# A nanobody against a conger eel galectin

This site asks a binder to do two kinds of chemistry in a small space. Nonpolar side chains, a cysteine and a tryptophan lie among arginines, a glutamate and polar loops, so covering the greasy surface also means accommodating its charged neighbours. The target is a galectin from Conger conger, and the binder is a nanobody (VHH) of 116 residues. All the structures and binding effects described here come from computation, and none has been measured.

Target sequence: MTVEFKNMSFKSGMELKVTGSPNKNASRFVIEVRESDENIALHFTPTFCGVIIMNSMKDGVWGEEVRSSHFPYQCLQEFVVTITFTDTAFYINLHDGHMLEFPNRLQKMRYDFIKIFDDVKVNGMDMK

Starting nanobody: EVQLVESGGGLVQAGGSLRLSCAASGSTISNYAVGWYRQAPGKQRVVVASIFRDGGTRYSNSVKGRFTISRDNAKNTVYLQMNSLKPEDTAVYYCWLLKSQFDLYWGQGTQVTVSS

Predicted complex (target, then binder):
């Protein structure tokens, strides 16, 4: 499934909450916080080997991956991922209260584009 | 390009042991996270064991203390030693290699059947 949200005005200090369920036999799902197709501030991808990979893209070039072996997701089980950020970092609550940090390499205070895709059903999205 | 071939599955009595092997080609296993998952009939796929670049390991709670993951870098092979097997361990076991954010490779699987 692919869901794109445009004109989101996701600003530093706001909280983005994504509620979803991984598909049966999911390989991965992706949540992206983006400026454009060539500038992706956060590419957050749980891979169902049990590793979460985070990266960014600047001017079409992928950066260095950051990985976590903490993996609270199960196929068909509803999750909540909560994302906030500052000028220096994103903070991602994974569902079970465990928090990951990923650098805000684009250093923007506002991102207008959210994309959620691959092996996931999006049940809701809320921003406060 | 990357190929993973599992072997060592079979039929075993409860309480017994098996050793699974996963031979890799087209990539060097010591450079990446590699591991095993299993899928029983009618059930979801679950991660069993992982070994990371730095040699660290992780196990699911259901197998911790009974299963051991290891690798032989000279043979480019990852192993799963399965001890004290239970009927609940019956599944197809798949090897995986996580090369990048885009590249997760899977083997074709080997059947493990544990009789009571």
């Amino acid at each position: 499934m692919t869901v794109e949200f445009k004109n989101m005005s996701f600003k530093s200090g706001m909280e983005l909450k994504v509620t979803g369920s991984p598909n049966k036999n999911a390989s991965r799902f992706v949540i992206e916080v983006r400026e454009s197709d060539e500038n992706i501030a956060l590419h957050f991808t749980p891979t169902f080997c049990g590793v979460i990979i985070m990266n960014s893209m600047k001017d079409g070039v992928w950066g260095e991956e950051v990985r976590s072996s903490h993996f609270p997701y199960q196929c068909l089980q509803e999750f909540v991922v909560t994302i906030t950020f500052t000028d220096t970092a994103f903070y991602i609550n994974l569902h079970d209260g465990h928090m990951l940090e990923f650098p805000n390499r684009l250093q923007k205070m506002r991102y207008d584009f959210i994309k959620i895709f691959d092996d996931v059903k999006v049940n809701g999205m809320d921003m406060k | 390009e990357v190929q993973l071939v599992e072997s060592g599955g079979g039929l075993v009595q409860a309480g017994g042991s098996l050793r699974l092997s996963c031979a890799a080609s087209g990539s060097t296993i010591s450079n990446y996270a590699v591991g095993w998952y299993r899928q029983a009939p009618g059930k979801q796929r679950v991660v069993v064991a992982s070994i990371f670049r730095d040699g660290g390991t992780r196990y699911s709670n259901s197998v911790k203390g009974r299963f051991t993951i290891s690798r032989d870098n000279a043979k480019n092979t990852v192993y799963l030693q399965m001890n004290s097997l239970k009927p609940e361990d019956t599944a197809v076991y798949y090897c995986w290699l996580l090369k990048s954010q885009f590249d997760l490779y899977w083997g074709q699987g080997t059947q493990v059947t544990v009789s009571s």

Numbering runs sequentially along each chain and follows no antibody scheme. At the outset, the binder's CDR3 lies across target C49, V51, I53 and W62, CDR2 meets target S69, and framework residues reach target N25, C49 and C75. Each round modifies the current lead, initially the starting nanobody, and is compared with it.

## CDR3 and CDR1 near target R67

Round 1 changes S to N at position 100, and the variant's bond with the target is predicted to be about as strong as the current lead's. This CDR3 serine only grazes target I53, E65 and R67, and asparagine does the same. One small polar residue replaces another without finding a partner, and S100 stays.

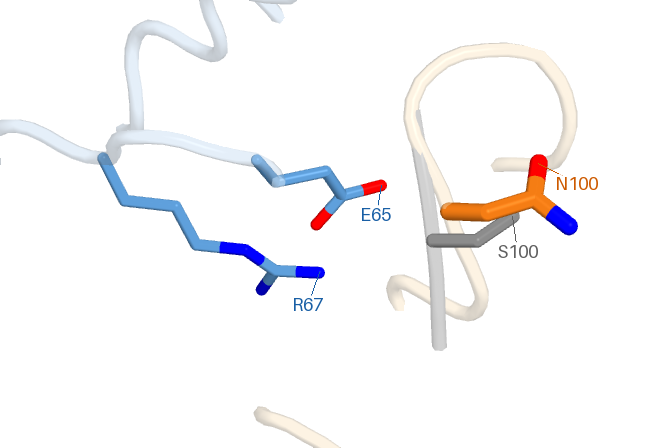
S to N at position 100 near target E65 and R67, with the old side chain gray, the new one orange and target residues blue, as in all the close-ups. These views use one predicted model apiece and draw its polar contacts as dashes; the text follows the consensus of the predictions, so the two can differ.

Round 2 changes A to D at position 33, and this variant is predicted to engage the target more strongly than the current lead. The CDR1 alanine hardly reaches target R67, whereas aspartate forms a salt bridge with it and packs against target V51. Nearby, binder R53 now lies against R67 despite their like charges, and binder R58 meets target G50, while binder Q44 loses its packing on target C75. Pairing the target's arginine with a carboxylate is the likely source of the gain. D33 is carried forward.

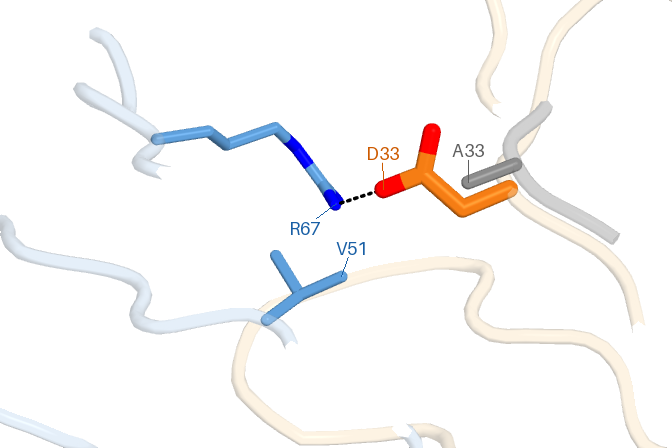
A to D at position 33, with target V51 and R67.

## The nonpolar patch and target W62

Round 3 combines W to F at position 96 with L to W at position 98, leaving a much weaker binder in the prediction. In the lead, these CDR3 residues share the nonpolar patch: W96 rests on target C49, and L98 on target T47, C49, V51 and I53. The variant yields no reliable bound structure. Tryptophan may be too bulky for the leucine's place, or phenylalanine may cover C49 poorly, but the paired result cannot separate the two.

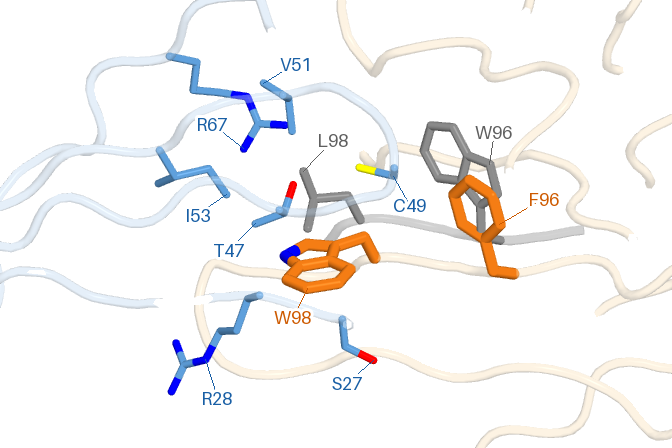
L to W at position 98 and W to F at position 96, with target S27, R28, T47, C49, V51, I53 and R67.

Round 4 models D to Y at position 33, which appears to impair binding severely. No dependable pose emerges, so there are no new contacts to inspect. Tyrosine cannot reproduce the aspartate's salt bridge to target R67, and it puts a large ring where a short side chain lay against target V51. D33 remains.

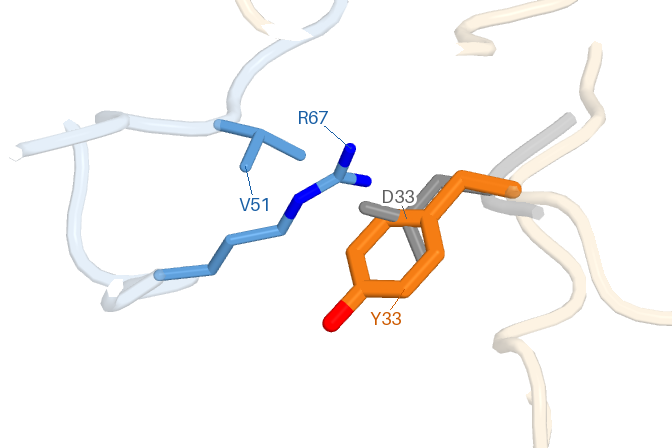
D to Y at position 33, beside target V51 and R67.

Round 5, F to L at position 102, is computed to be highly unfavorable for binding. The CDR3 phenylalanine packs against target W62, and with leucine the complex cannot be modelled with confidence. Leucine is still hydrophobic, which suggests that the flat shape of the ring matters against the tryptophan. F102 is kept.

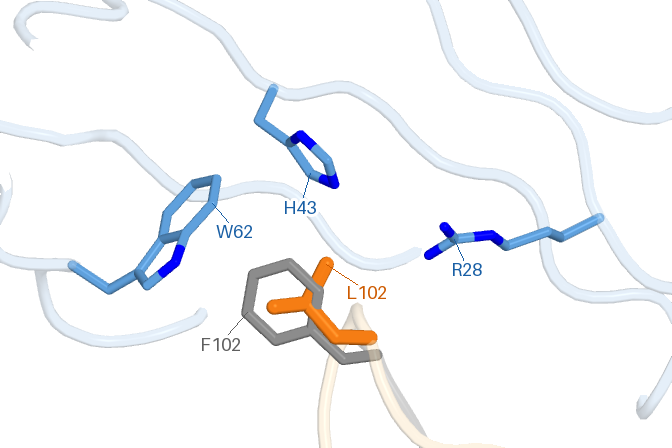
F to L at position 102, with target R28, H43 and W62.

## The CDR3 loop

Round 6 changes Q to D at position 101, and against the current lead the predicted hold on the target is looser. This glutamine is well connected: its backbone hydrogen-bonds to target R28 and E65, and it packs on target I53, N55 and W62, also hydrogen-bonding to N55. Aspartate exchanges all this for a salt bridge to R28, hydrogen bonds to target H43 and T45, and packing on T45.

The rest of the interface shifts too. Binder S50 and R58 find the backbone of target C49 and F71 respectively, while R58 leaves target G50 and binder L98 leaves target V51. The new salt bridge apparently does not repay the loss of the glutamine's fit, and Q101 stays.

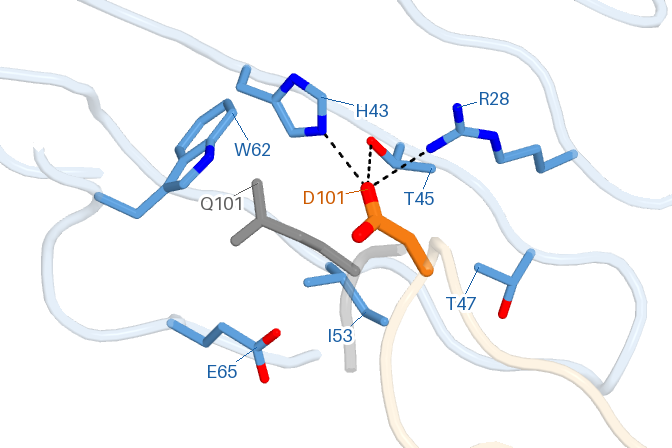
Q to D at position 101, among target R28, H43, T45, T47, I53, W62 and E65.

Round 7 changes K to P at position 99, and the modelled bond with the target is stronger than in the current lead. Neither residue does more than brush target R67, so direct contact does not explain the gain. Proline may stiffen CDR3 in a useful shape, and it removes a positive charge near the arginine.

Elsewhere, binder Q44 gains a hydrogen bond to the backbone of target C75, binder R53 forms a salt bridge with target E65, and binder W106 settles on target C49. Binder V47 and L98 lose contact with C49, and binder R58 with target G50. P99 joins the lead.

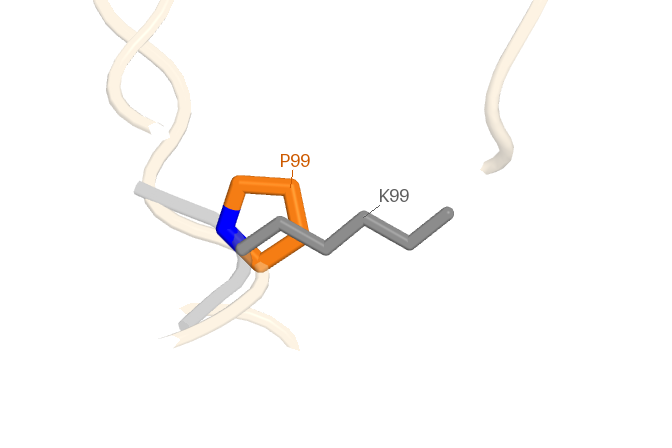
K to P at position 99, with no target residue close enough to be drawn.

## CDR2 and the surface around target S69 and C49

Round 8 pairs R to S at position 58 with L to R at position 104, and the variant is predicted to engage the target far less strongly than the current lead. In CDR2, R58 packs on target S69 and hydrogen-bonds to its backbone, while serine scarcely reaches it. In CDR3, L104 covers target C49. The arginine that replaces it hydrogen-bonds to target S27 and lies against target T47 and R28, bringing like charges together.

Binder W106 also comes off C49, and binder L98 off T47. A lost backbone bond, reduced nonpolar cover and charge repulsion could all contribute, and neither substitution is retained.

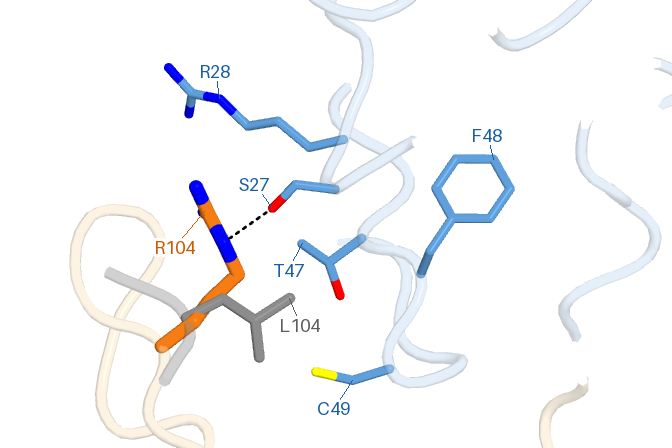
L to R at position 104, with target S27, R28, T47, F48 and C49.

Round 9 changes R to K at position 58, which leaves the nanobody a stronger predicted binder. Lysine keeps the positive charge and the hydrogen bond to the backbone of target S69, though it no longer packs on that residue, and binder L98 regains target C49. The slimmer side chain may let the surfaces settle together better, but the contacts offer only a partial explanation. K58 is carried forward.

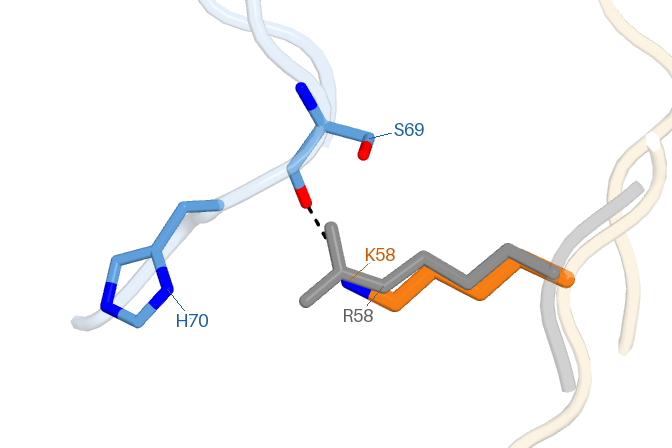
R to K at position 58, near target S69 and H70.

Round 10 models R to S at position 53 together with G to S at position 56, and the pair appears to enhance binding. Binder R53 had a mixed environment, forming a salt bridge with target E65 while pressing against the positive target R67. Serine makes no lasting contact there, nor does either residue at position 56, and binder L98 again loses target C49.

Relief of the repulsion may outweigh the lost salt bridge. However, S56 could act through the shape of CDR2, so neither substitution can be credited alone. Both enter the lead.

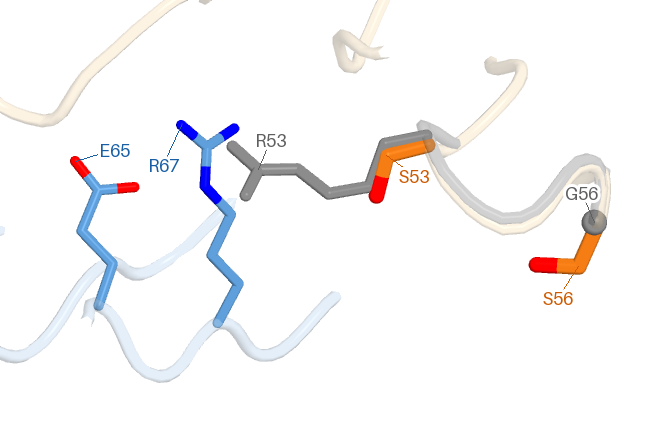
R to S at position 53 and G to S at position 56, with target E65 and R67.

## Around target W62, R67 and S69

Round 11, F to Y at position 102, is predicted to be very unfavorable for binding. Tyrosine still packs on target W62 and adds a hydrogen bond to it, and the backbone of binder P99 gains one to target R67. These contacts do not explain the loss, although the hydroxyl may be costly to bury or may nudge the ring out of place. With leucine also faring badly, the position seems to need an unsubstituted ring, and F102 stays.

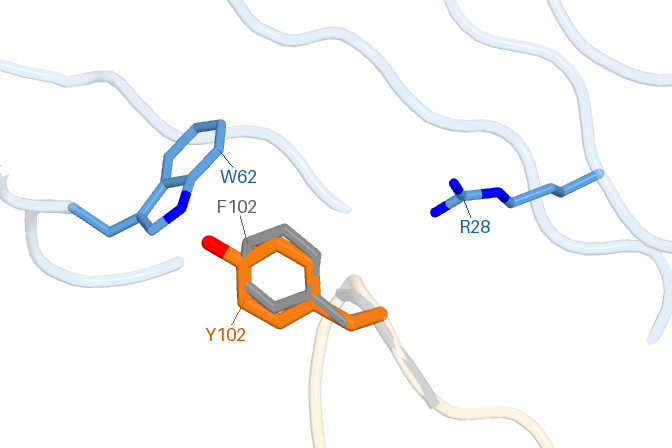
F to Y at position 102, with target R28 and W62.

Round 12 changes D to A at position 33, restoring the original residue, and the computed hold on the target is much looser than the current lead's. Aspartate packs on target R67 and forms a salt bridge with it, whereas alanine makes only glancing contact. Binder F52 picks up target V51, apparently without compensating. The reversal supports the reading of round 2, and D33 is kept.

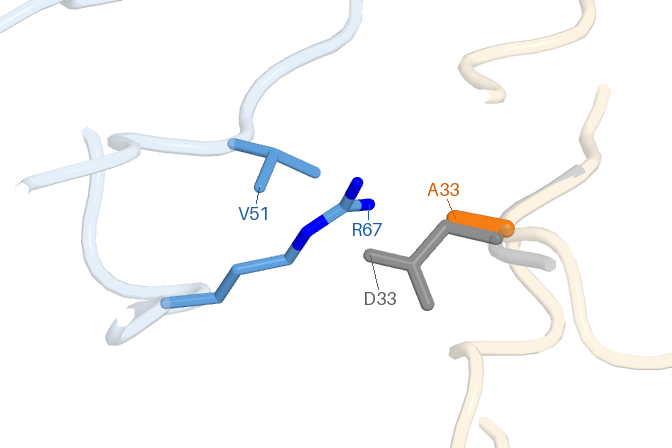
D to A at position 33, with target V51 and R67.

Round 13 changes K to S at position 58, and the variant's predicted bond with the target is weaker than the lead's. Lysine reaches the backbone of target S69, but the much shorter serine holds no persistent contact. This suggests that S58 accounted for some of the loss in round 8, although that lead was different. K58 remains.

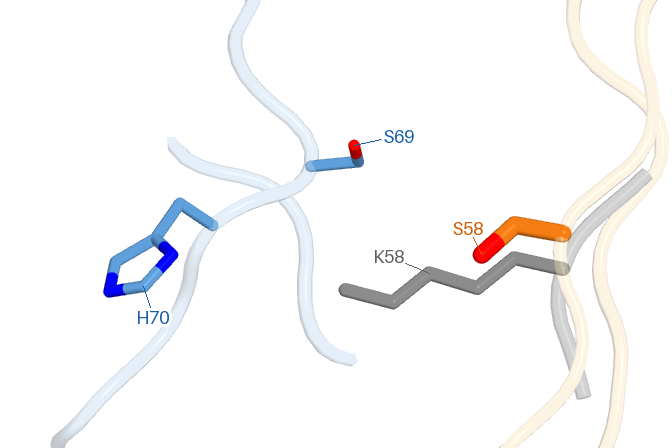
K to S at position 58, near target S69 and H70.

Round 14 tries D to Y at position 33 on the updated lead, and the variant is expected to engage the target far less strongly. This time there is a structure to read. Tyrosine packs on target V51 and R67, while binder L98 gains target C49 and binder Q101 packs on target E65, but the salt bridge is gone. Since both a small and a large neutral residue fall short, the negative charge is probably what counts. D33 stays.

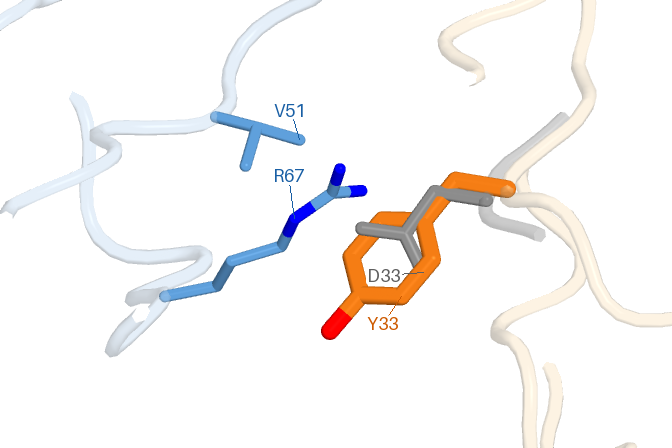
D to Y at position 33 in the updated lead, with target V51 and R67.

Round 15 changes L to Y at position 98, leaving a far weaker binder by prediction. Leucine now packs on target V51, I53 and R67, and its backbone hydrogen-bonds to R67. With tyrosine, no trustworthy pose is found. This echoes the tryptophan variant of round 3, here without a second substitution, and suggests that the space suits a branched aliphatic side chain better than a large ring. L98 is retained.

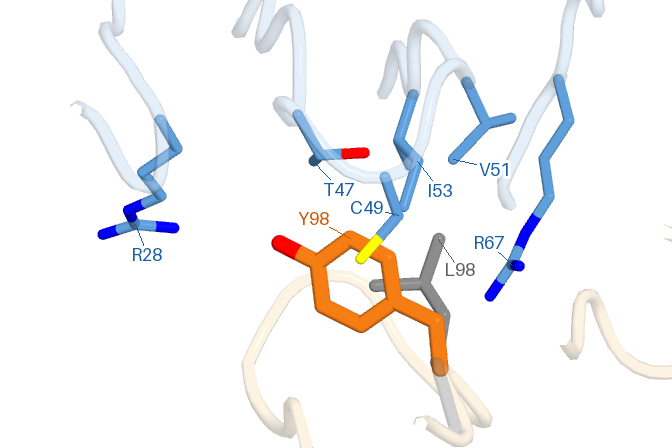
L to Y at position 98, among target R28, T47, C49, V51, I53 and R67.

Round 16 models F to H at position 52 with K to Q at position 58, and together they appear to impair binding. Both sit in CDR2, facing target S69. Phenylalanine packs against that serine, while the smaller, more polar histidine only skims it. Glutamine hydrogen-bonds to S69, but the lysine's backbone bond and its charge are lost, and binder Q44 picks up target Q74. Either substitution could be responsible, and neither is adopted.

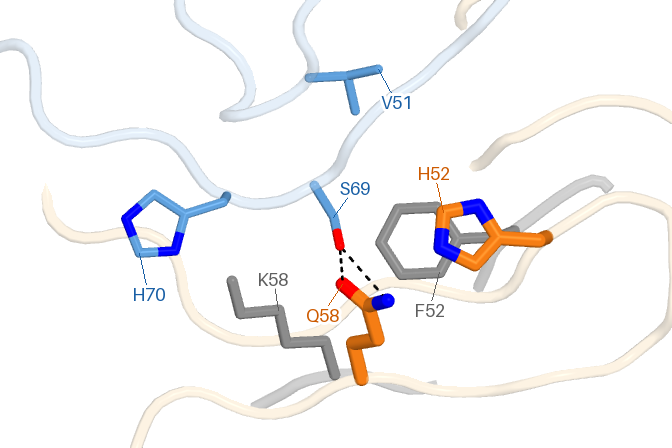
K to Q at position 58 and F to H at position 52, with target V51, S69 and H70.

## What the target asks of a binder

The best design is the lead from round 10, carrying D33, S53, S56, K58 and P99. It is predicted to bind far better than the starting nanobody, and its interface is modelled with confidence.

Final nanobody: EVQLVESGGGLVQAGGSLRLSCAASGSTISNYDVGWYRQAPGKQRVVVASIFSDGSTKYSNSVKGRFTISRDNAKNTVYLQMNSLKPEDTAVYYCWLLPSQFDLYWGQGTQVTVSS

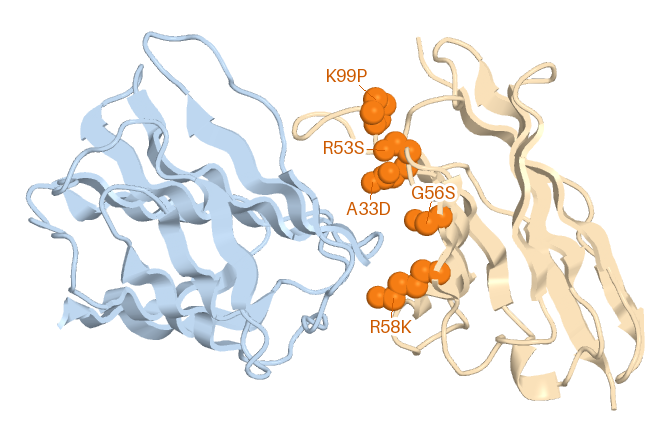
The whole final complex, with the target pale blue, the binder pale orange and the side chains that differ from the start as orange spheres.

The predictions favor a short acidic residue at binder position 33 to pair with target R67. In CDR3 they favor leucine at 98 against target V51 and I53, glutamine at 101 against target N55 and its neighbours, and phenylalanine at 102 against target W62. Proline at 99 seems to help indirectly, while position 100 accepts either serine or asparagine.

Around this core, binder W96, L104 and W106 give nonpolar cover to target C49, and binder F52 rests on target S69, though none of these was varied alone. Position 58 does best with lysine, which reaches the backbone of S69, and the serines at 53 and 56 are favored as a pair. Binder Q44 and R45 add framework hydrogen bonds to the backbone of target C75 and A26 respectively.

The predictions argue against large rings at 33 or 98, leucine or tyrosine at 102, aspartate at 101 and serine at 58. More tentatively, they discourage positive charges crowded against target R28 or R67. An added hydrogen bond or salt bridge is no guarantee of better predicted binding here, particularly when it alters a side chain that already fits.